User: The target is the flagellar protein FlgN from Pantoea.

Target sequence: MSDTRERVKILLLDIKQDTQRYDGLTALLQQQREAMIAGNADALQQINAALLPLYQQLNDAALRRSDILQALKLASDSQGITQLLRYLPVPLAQQVESWWRTLEINARECQQLNARNGVLLTMQQETLESLTGAPSRTFVYSR

Starting nanobody: EVQLVESGGGVVQPGGSLRLSCVASRIAISSLVIAWYRQTPGNQRDWLATIFTAGAINYADSVKGRFTVSRDNAKNTVYLQMNSLRPEDTALYYCRDLVYPYWGQGTLVTVSS

Predicted structure:
């Protein structure tokens, strides 16, 4: 009896949880943009504080996923997930495939939202530097 | 689709320095939350540092003071400057966009005499 079953179980639970984490990330990134546009520094600070643990959870899950696929001698990308599905009972494979497809779509959407917010932040920092004549070297440290 | 490519790995003596690069394509590097990781012999991957879109940087305690992250938006690159390298820093080094679910190939750093 091997750790293989336990590894697969962890991987599938992580994939399911990540679909919900990306939904939460999407909502926070939309709120972040609204706070930036409104100039609401207090809301922005609270949103950024909520983003940090969510990034950590996604990061930890991505690390576990890569380690598990490698231990199963599968590719560490979508090909490895596709390969894994072939070894699962059909009803489970169909469910995991749905979670994975949702995860990929949501991740790409979050990348686009994050990129748009990054551009807006850069423009705001450059505008402040132009108006004040001082370099905008402010770092946001969140704990 | 966004691609991040790691480079700058090589062989260096203990106490030496090395600078790794993480170059982005198809998106501005300043729009990404970028993290550095390494995979040591033994198949463990460790988080090293994260740079956020606003420029804030967090470091793992194990590398704080020896490793420095910087970003050059004009070159679309994030750097990992590694100083005072030790044999235990020998690893395959990765950069990744934290919202992206996949890993790249990495760049190999070997610290040996």
């Amino acid at each position: 009896m091997s750790d293989t079953r336990e590894r697969v179980k962890i991987l599938l639970l992580d994939i399911k949880q990540d679909t919900q984490r990306y939904d939460g990330l999407t909502a926070l990134l939309q709120q972040q943009r609204e706070a930036m546009i409104a100039g609401n520094a207090d809301a922005l600070q609270q949103i950024n504080a909520a983003l940090l643990p969510l990034y950590q959870q996604l990061n930890d899950a991505a690390l576990r996923r890569s380690d598990i696929l490698q231990a199963l001698k599968l590719a560490s990308d979508s090909q490895g997930i596709t390969q894994l599905l072939r070894y699962l009972p059909v009803p489970l494979a169909q469910q995991v495939e749905s979670w994975w497809r949702t995860l990929e779509i949501n991740a790409r959407e979050c990348q686009q939202l994050n990129a748009r917010n990054g551009v807006l932040l850069t423009m705001q920092q450059e505008t402040l530097e132009s108006l004040t004549g001082a370099p905008s070297r402010t770092f946001v440290y969140s704990r | 689709e966004v691609q991040l490519v790691e480079s700058g790995g090589g062989v260096v003596q203990p106490g030496g320095s090395l600078r790794l690069s993480c170059v982005a394509s198809r998106i501005a590097i300043s729009s990404l939350v970028i993290a550095w990781y390494r995979q040591t012999p033994g198949n463990q991957r460790d988080w090293l540092a994260t740079i956020f879109t606003a420029g804030a940087i967090n470091y793992a305690d194990s590398v704080k003071g020896r490793f420095t992250v910087s970003r050059d938006n004009a070159k679309n690159t994030v750097y990992l400057q590694m100083n005072s390298l030790r044999p235990e820093d020998t690893a395959l080094y990765y950069c990744r966009d934290l919202v992206y679910p996949y890993w790249g190939q990495g760049t190999l750093v070997t610290v040996s005499s």

All structures and binding outcomes here are predictions from modelled complexes, not measurements.

Could the binder replacements S31M+R96S weaken the interaction with the target?

Model: Yes, they are predicted to weaken it, so the starting design remains the reference. Binder S31 rests against target A115, and binder R96 hydrogen-bonds to target N59. The variant cannot be placed reliably. A short serine might fail to reach N59, but either replacement could be responsible.

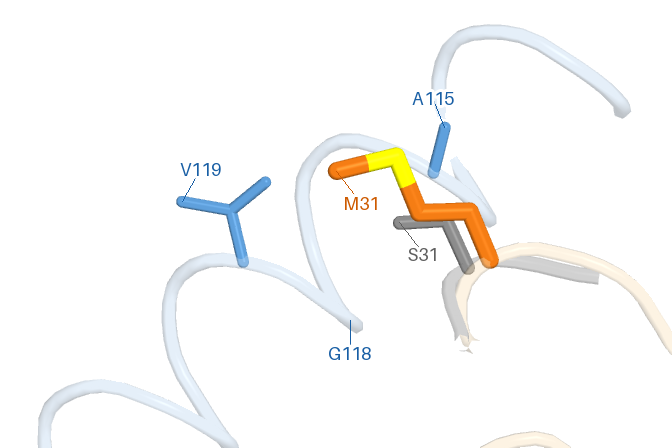
S31M is shown near target A115, G118 and V119, with the old side chain gray, the new one orange and target residues blue. Throughout, dashed lines are the polar contacts of just the one model drawn; a bond that most other predictions lack is treated as absent in the text.

User: Is T53K+A54K deleterious to binding?

Model: Yes, severely so in the prediction. In the binder's CDR2, T53 only grazes target N114, as A54 does target L121 and Q125. With two long, positive side chains there, no dependable pose emerges, leaving the cause unclear.

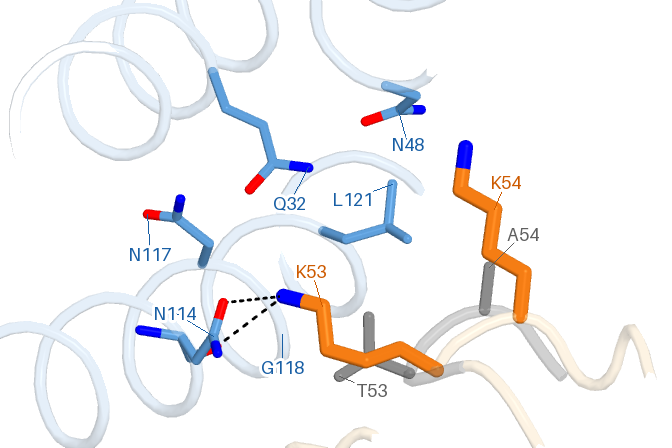
T53K+A54K is shown with target residues including N114, G118 and L121.

User: Would L98I+V99L+Y100G bind any differently from the reference?

Model: Yes, it should bind more strongly, and it becomes the reference. In CDR3, L99 keeps the backbone hydrogen bond to target Y22 and the packing against Y55 and Q111, while trading target L25 for N114. Binder I98 loses leucine's contacts with target Y55 and N59, and G100 gives up tyrosine's packing on target Q111. Leucine's reach or glycine's flexibility may help, though the contacts alone do not explain the gain.

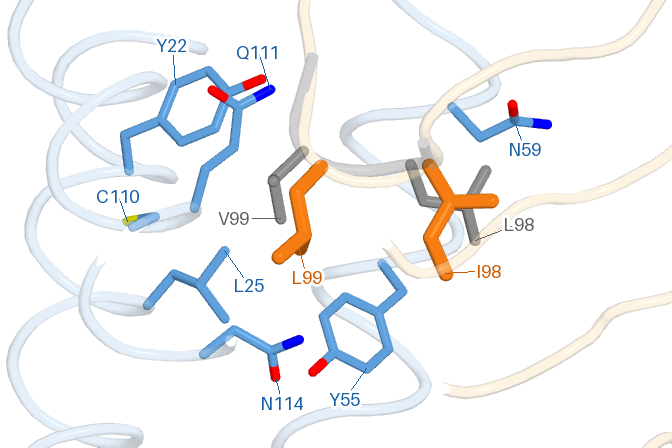
L98I+V99L is shown with target Y22, Y55, N59, Q111 and N114.

User: Is it true, as my colleague thinks, that L99H+P101L binds more poorly than the reference?

Model: No, predicted binding is stronger, and both replacements carry forward. Binder L101 keeps proline's contacts with target R65, L103 and A107 and adds Y22, W100 and E104, suggesting that leucine fills this largely hydrophobic patch better. Binder H99 adds a hydrogen bond to target Y55 and packing against C110. The pose also shifts, and neither replacement can take sole credit.

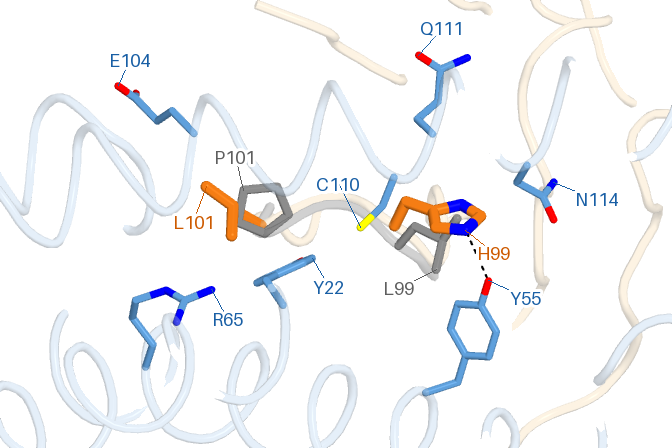
L99H+P101L is shown with target Y22, Y55, R65, E104 and C110.

User: Does A54K+R96K+H99L make the binder stick better?

Model: No, modelled binding is far worse. Binder K54 reaches target G118, but K96 lacks arginine's hydrogen bond to target N59, and L99 lacks histidine's to target Y55. As the pose shifts, binder S31 also loses its bonds to target Q111. This round cannot separate those effects.

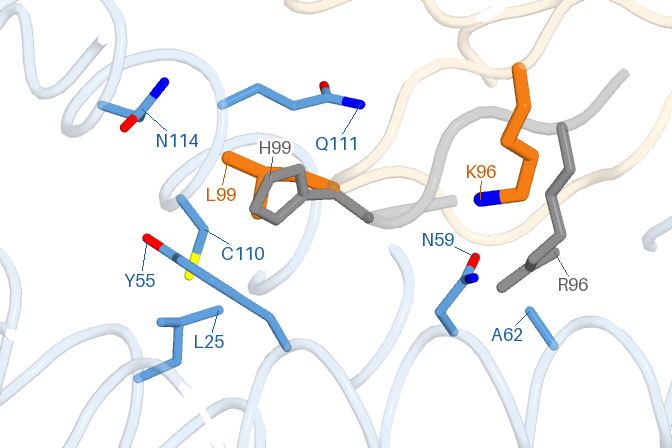
R96K+H99L is shown with target Y55, N59, A62 and Q111.

User: Could T53K+R96K weaken the interaction?

Model: Unlikely; it is expected to strengthen it, and this becomes the reference. Where threonine made only glancing contact, binder K53 hydrogen-bonds to target Q32 and N114 and lies along N117 and G118 in a shifted pose. Lysine's length and polar tip plausibly suit these amides, offsetting the bond to target N59 that K96 loses. Both replacements previously fared badly alongside A54K, which casts suspicion on that change.

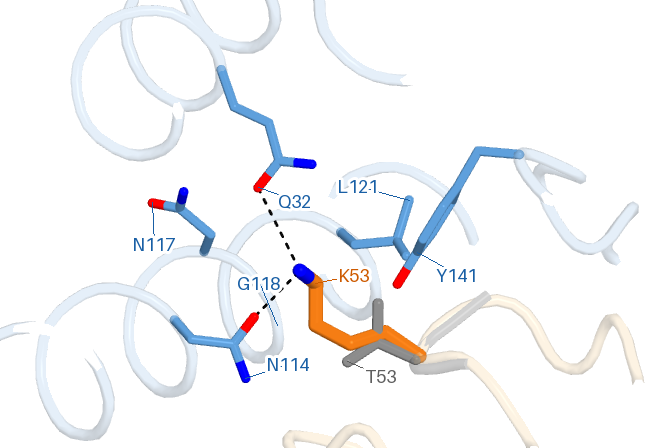
T53K is shown with target Q32, N114, N117 and G118, with the old binder laid onto the new pose.

User: Is I27L+L101A deleterious to binding?

Model: Yes, it is predicted to be highly deleterious. Binder I27 touches target A115, while L101 fills the patch around target W100 and L103. The variant has no trustworthy pose. Alanine probably leaves that patch underfilled, although I27L may contribute.

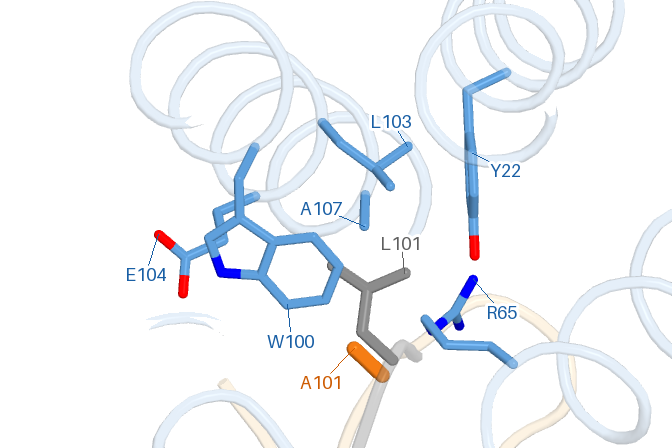
L101A is shown with target Y22, W100, L103 and A107, with the variant laid onto the earlier pose.

User: Would K53M+A54Y+A56E bind any differently from the reference?

Model: Yes, much more weakly, by prediction. Binder M53 still lies against target N114 but cannot replace lysine's hydrogen bonds. Binder Y54 meets target L121 instead of F139, and E56 loses alanine's contact with target V140. The pose moves, also breaking the bond between binder Q39 and target Q70.

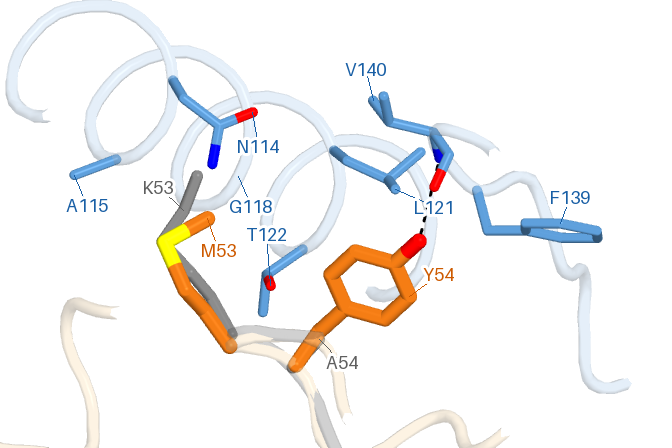
K53M+A54Y is shown with target N114, L121 and F139, with the old binder laid onto the new pose.

User: My colleague expects L32A+F52L+H99L to bind more poorly than the reference. Is that so?

Model: No, it is computed to bind more strongly and becomes the reference. Binder A32, like the leucine before it, only brushes target N114. Binder L52 retains target L52 and Y55 but loses Y141. Binder L99 keeps histidine's packing and backbone bond, so the lost hydrogen bond to target Y55 appears dispensable here. Binder I98 gains contact with target N59. Aliphatic side chains may fit more comfortably, but the contacts offer no clear explanation.

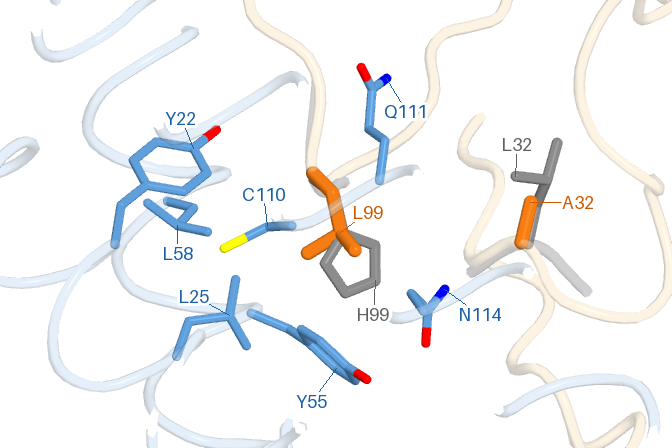
L32A+H99L is shown with target Y22, L25, Y55, Q111 and N114.

User: Does S30G+S31T+V33P make the binder stick better?

Model: No, predicted binding stays roughly where it was, and the reference stands. In CDR1, position 30 still has no lasting target contact, T31 still engages target N114 and G118, and P33 meets target Y55 as valine did. That continuity may explain the tie, although binder L52 loses contact with target L52.

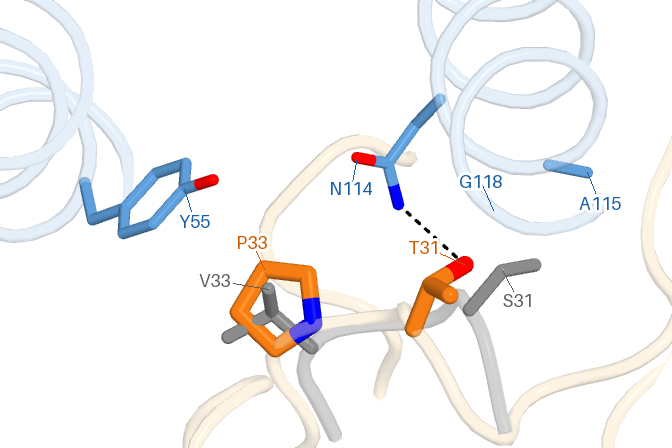
S31T+V33P is shown with target Y55, N114, A115 and G118.

User: Could S31G+D97E+L99H weaken the interaction?

Model: Yes, it is predicted to weaken it greatly. Binder G31 and E97 lose the hydrogen bonds to target N114 and Q111, respectively. The nanobody docks differently, with H99 now beside target A50, P53, L54 and Q57. Histidine was accommodated earlier, so the other replacements or the changed background may be responsible.

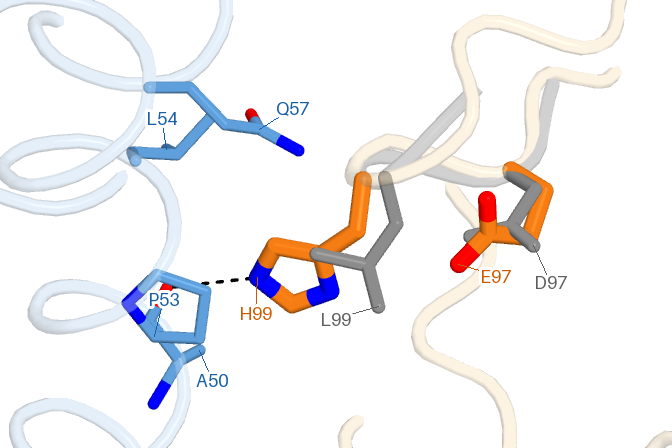
D97E+L99H is shown with target A50, P53, L54 and Q57, with the old binder laid onto the new pose.

User: Is S30E+I98F+G100F deleterious to binding?

Model: Yes, the expected loss is large. Binder S30 makes no steady contact, I98 sits against target Y55 and N59, and G100 skims target Y22 and Q111. Two added aromatic rings could crowd CDR3, but without a reliable pose that remains a guess.

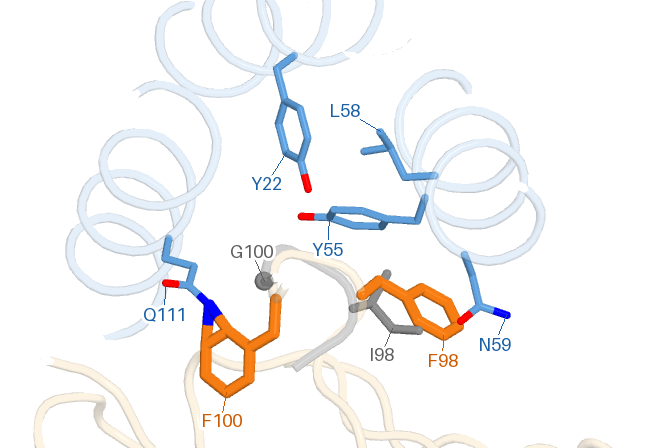
I98F+G100F is shown with target Y22, Y55, N59 and Q111.

User: Would S31D+K53P+A56N bind any differently from the reference?

Model: Yes, modelled binding is far weaker. Binder D31 and P53 both lose hydrogen bonds to target N114; proline has neither lysine's reach nor its donor group. In the shifted pose, D31 meets target A115 and binder N56 meets target F139, apparently without compensating.

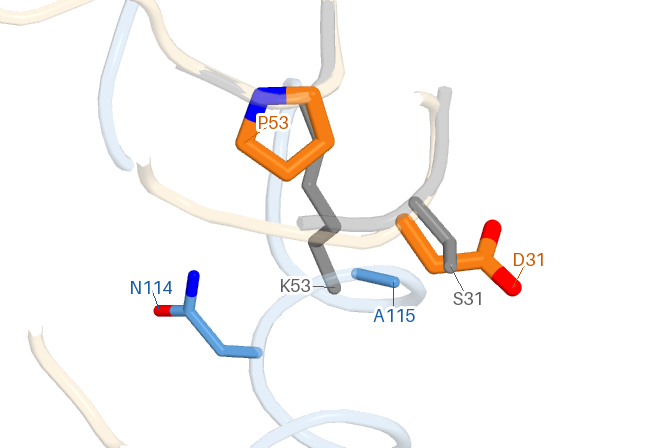
S31D+K53P is shown with target N114 and A115, with the old binder laid onto the new pose.

User: Does T50I+A54I+D97H bind more poorly than the reference, as my colleague thinks?

Model: Yes, the prediction agrees, by a wide margin. Binder position 50 stays out of steady contact, and I54 just grazes target L121 and Q125. Binder H97 leans on target Q111 without aspartate's hydrogen bond. The pose shifts, forming new bonds to target N59 and Q111 but separating binder Y37 from target L63 and binder Q39 from target Q70. No single cause stands out.

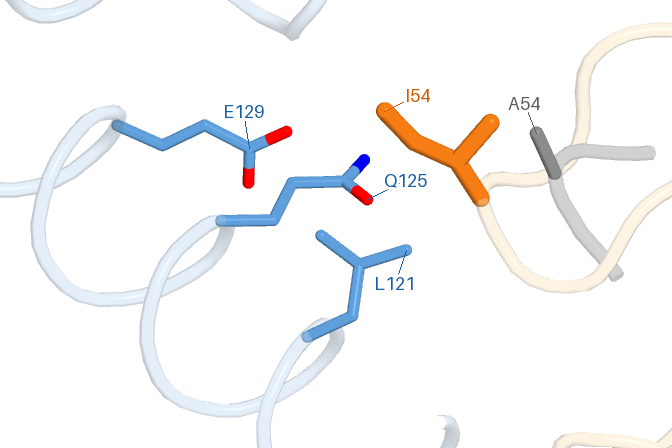
A54I is shown with target L121, Q125 and E129.

User: Does S31Q+A32N+L101Y make the binder stick better?

Model: No, computed binding is much worse, with no convincing pose. Binder S31 and A32 are small residues beside target N114, and L101 already occupies the patch around target W100. All three replacements add bulk, so crowding is plausible.

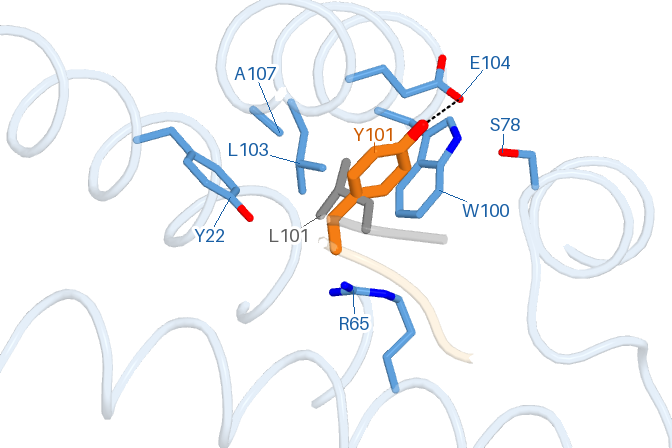
L101Y is shown with target Y22, W100, L103 and E104.

User: Could K53V+L101P weaken the interaction?

Model: Yes, a sharp weakening is predicted. Binder V53 loses lysine's hydrogen bond to target N114 and scarcely reaches L121. Binder P101 regains a backbone bond to target R65 but gives up Y22, W100 and E104 as the pose shifts. Both side chains seem too short to maintain the earlier contacts.

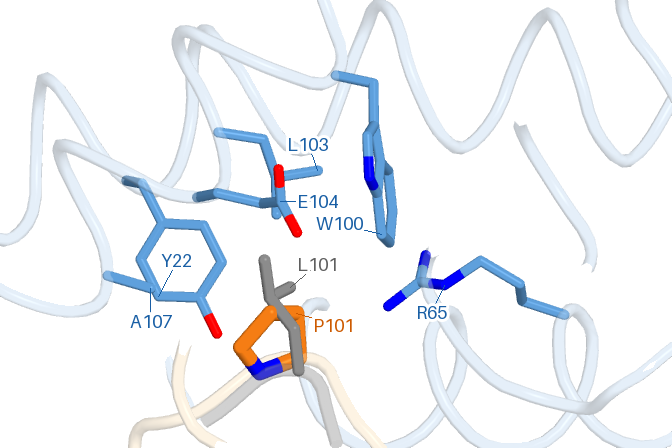
L101P is shown with target Y22, R65, W100 and E104.

User: Is I57D+L101D deleterious to binding?

Model: Yes, strongly so in the prediction, and the variant cannot be positioned with confidence. Binder I57 has no stable target contact, whereas D101 would put a negative charge in a largely hydrophobic patch beside target E104. That seems the likelier cause, though it is not isolated.

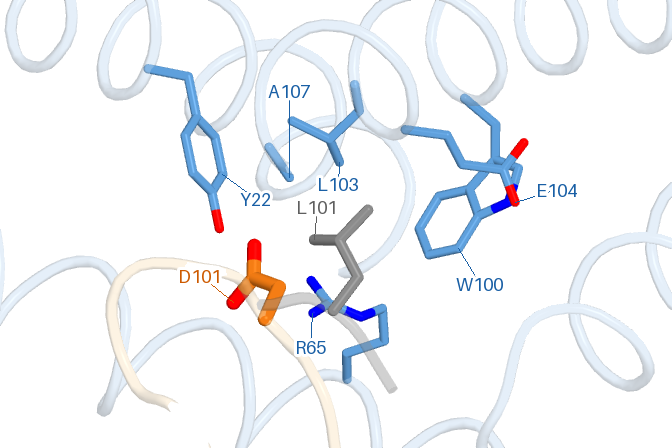
L101D is shown with target W100, L103 and E104, with the variant laid onto the earlier pose.

User: Which design is best overall, and what does this target want from a binder?

Model: The best is the reference from round nine, carrying L32A+F52L+T53K+R96K+L98I+V99L+Y100G+P101L. It is predicted to bind far better than the start, with a confidently modelled interface.

Final sequence: EVQLVESGGGVVQPGGSLRLSCVASRIAISSAVIAWYRQTPGNQRDWLATILKAGAINYADSVKGRFTVSRDNAKNTVYLQMNSLRPEDTALYYCKDILGLYWGQGTLVTVSS

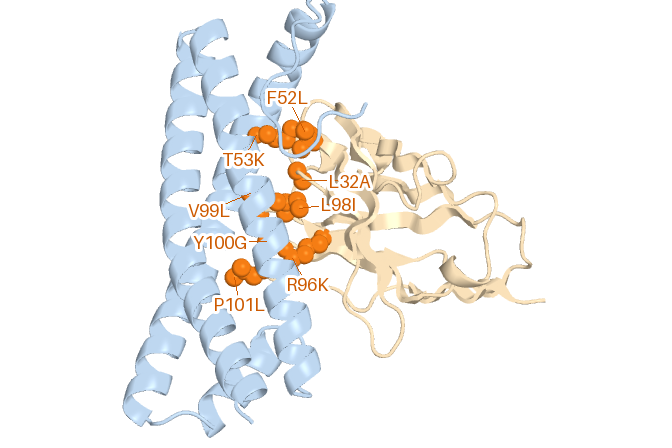
The final complex is shown with the target pale blue, the binder pale orange and side chains that differ from the start as orange spheres.

The predictions favor medium-sized aliphatic side chains in CDR3: I98 against target Y55 and N59, L99 against target L25, Y55, Q111 and N114 with its backbone bonded to Y22, and L101 among target Y22, W100, L103, E104 and A107. Histidine can also serve at 99 in some backgrounds. Binder V33 and L52 add packing around target Y55.

Around this core, they favor hydrogen-bonding partners: a small S31 or T31 and a long K53 for target N114, D97 for target Q111, and Y102 for target E104. The binder's framework contributes too, with Y37, Q39, Q44, R45 and W103 lining the target helix from N59 to Q70.

They disfavor small, charged or aromatic residues at binder position 101, nonpolar replacements for K53, larger residues at 54, replacing D97, and paired aromatics at 98 and 100. Every round combines replacements, so each of these preferences is an inference.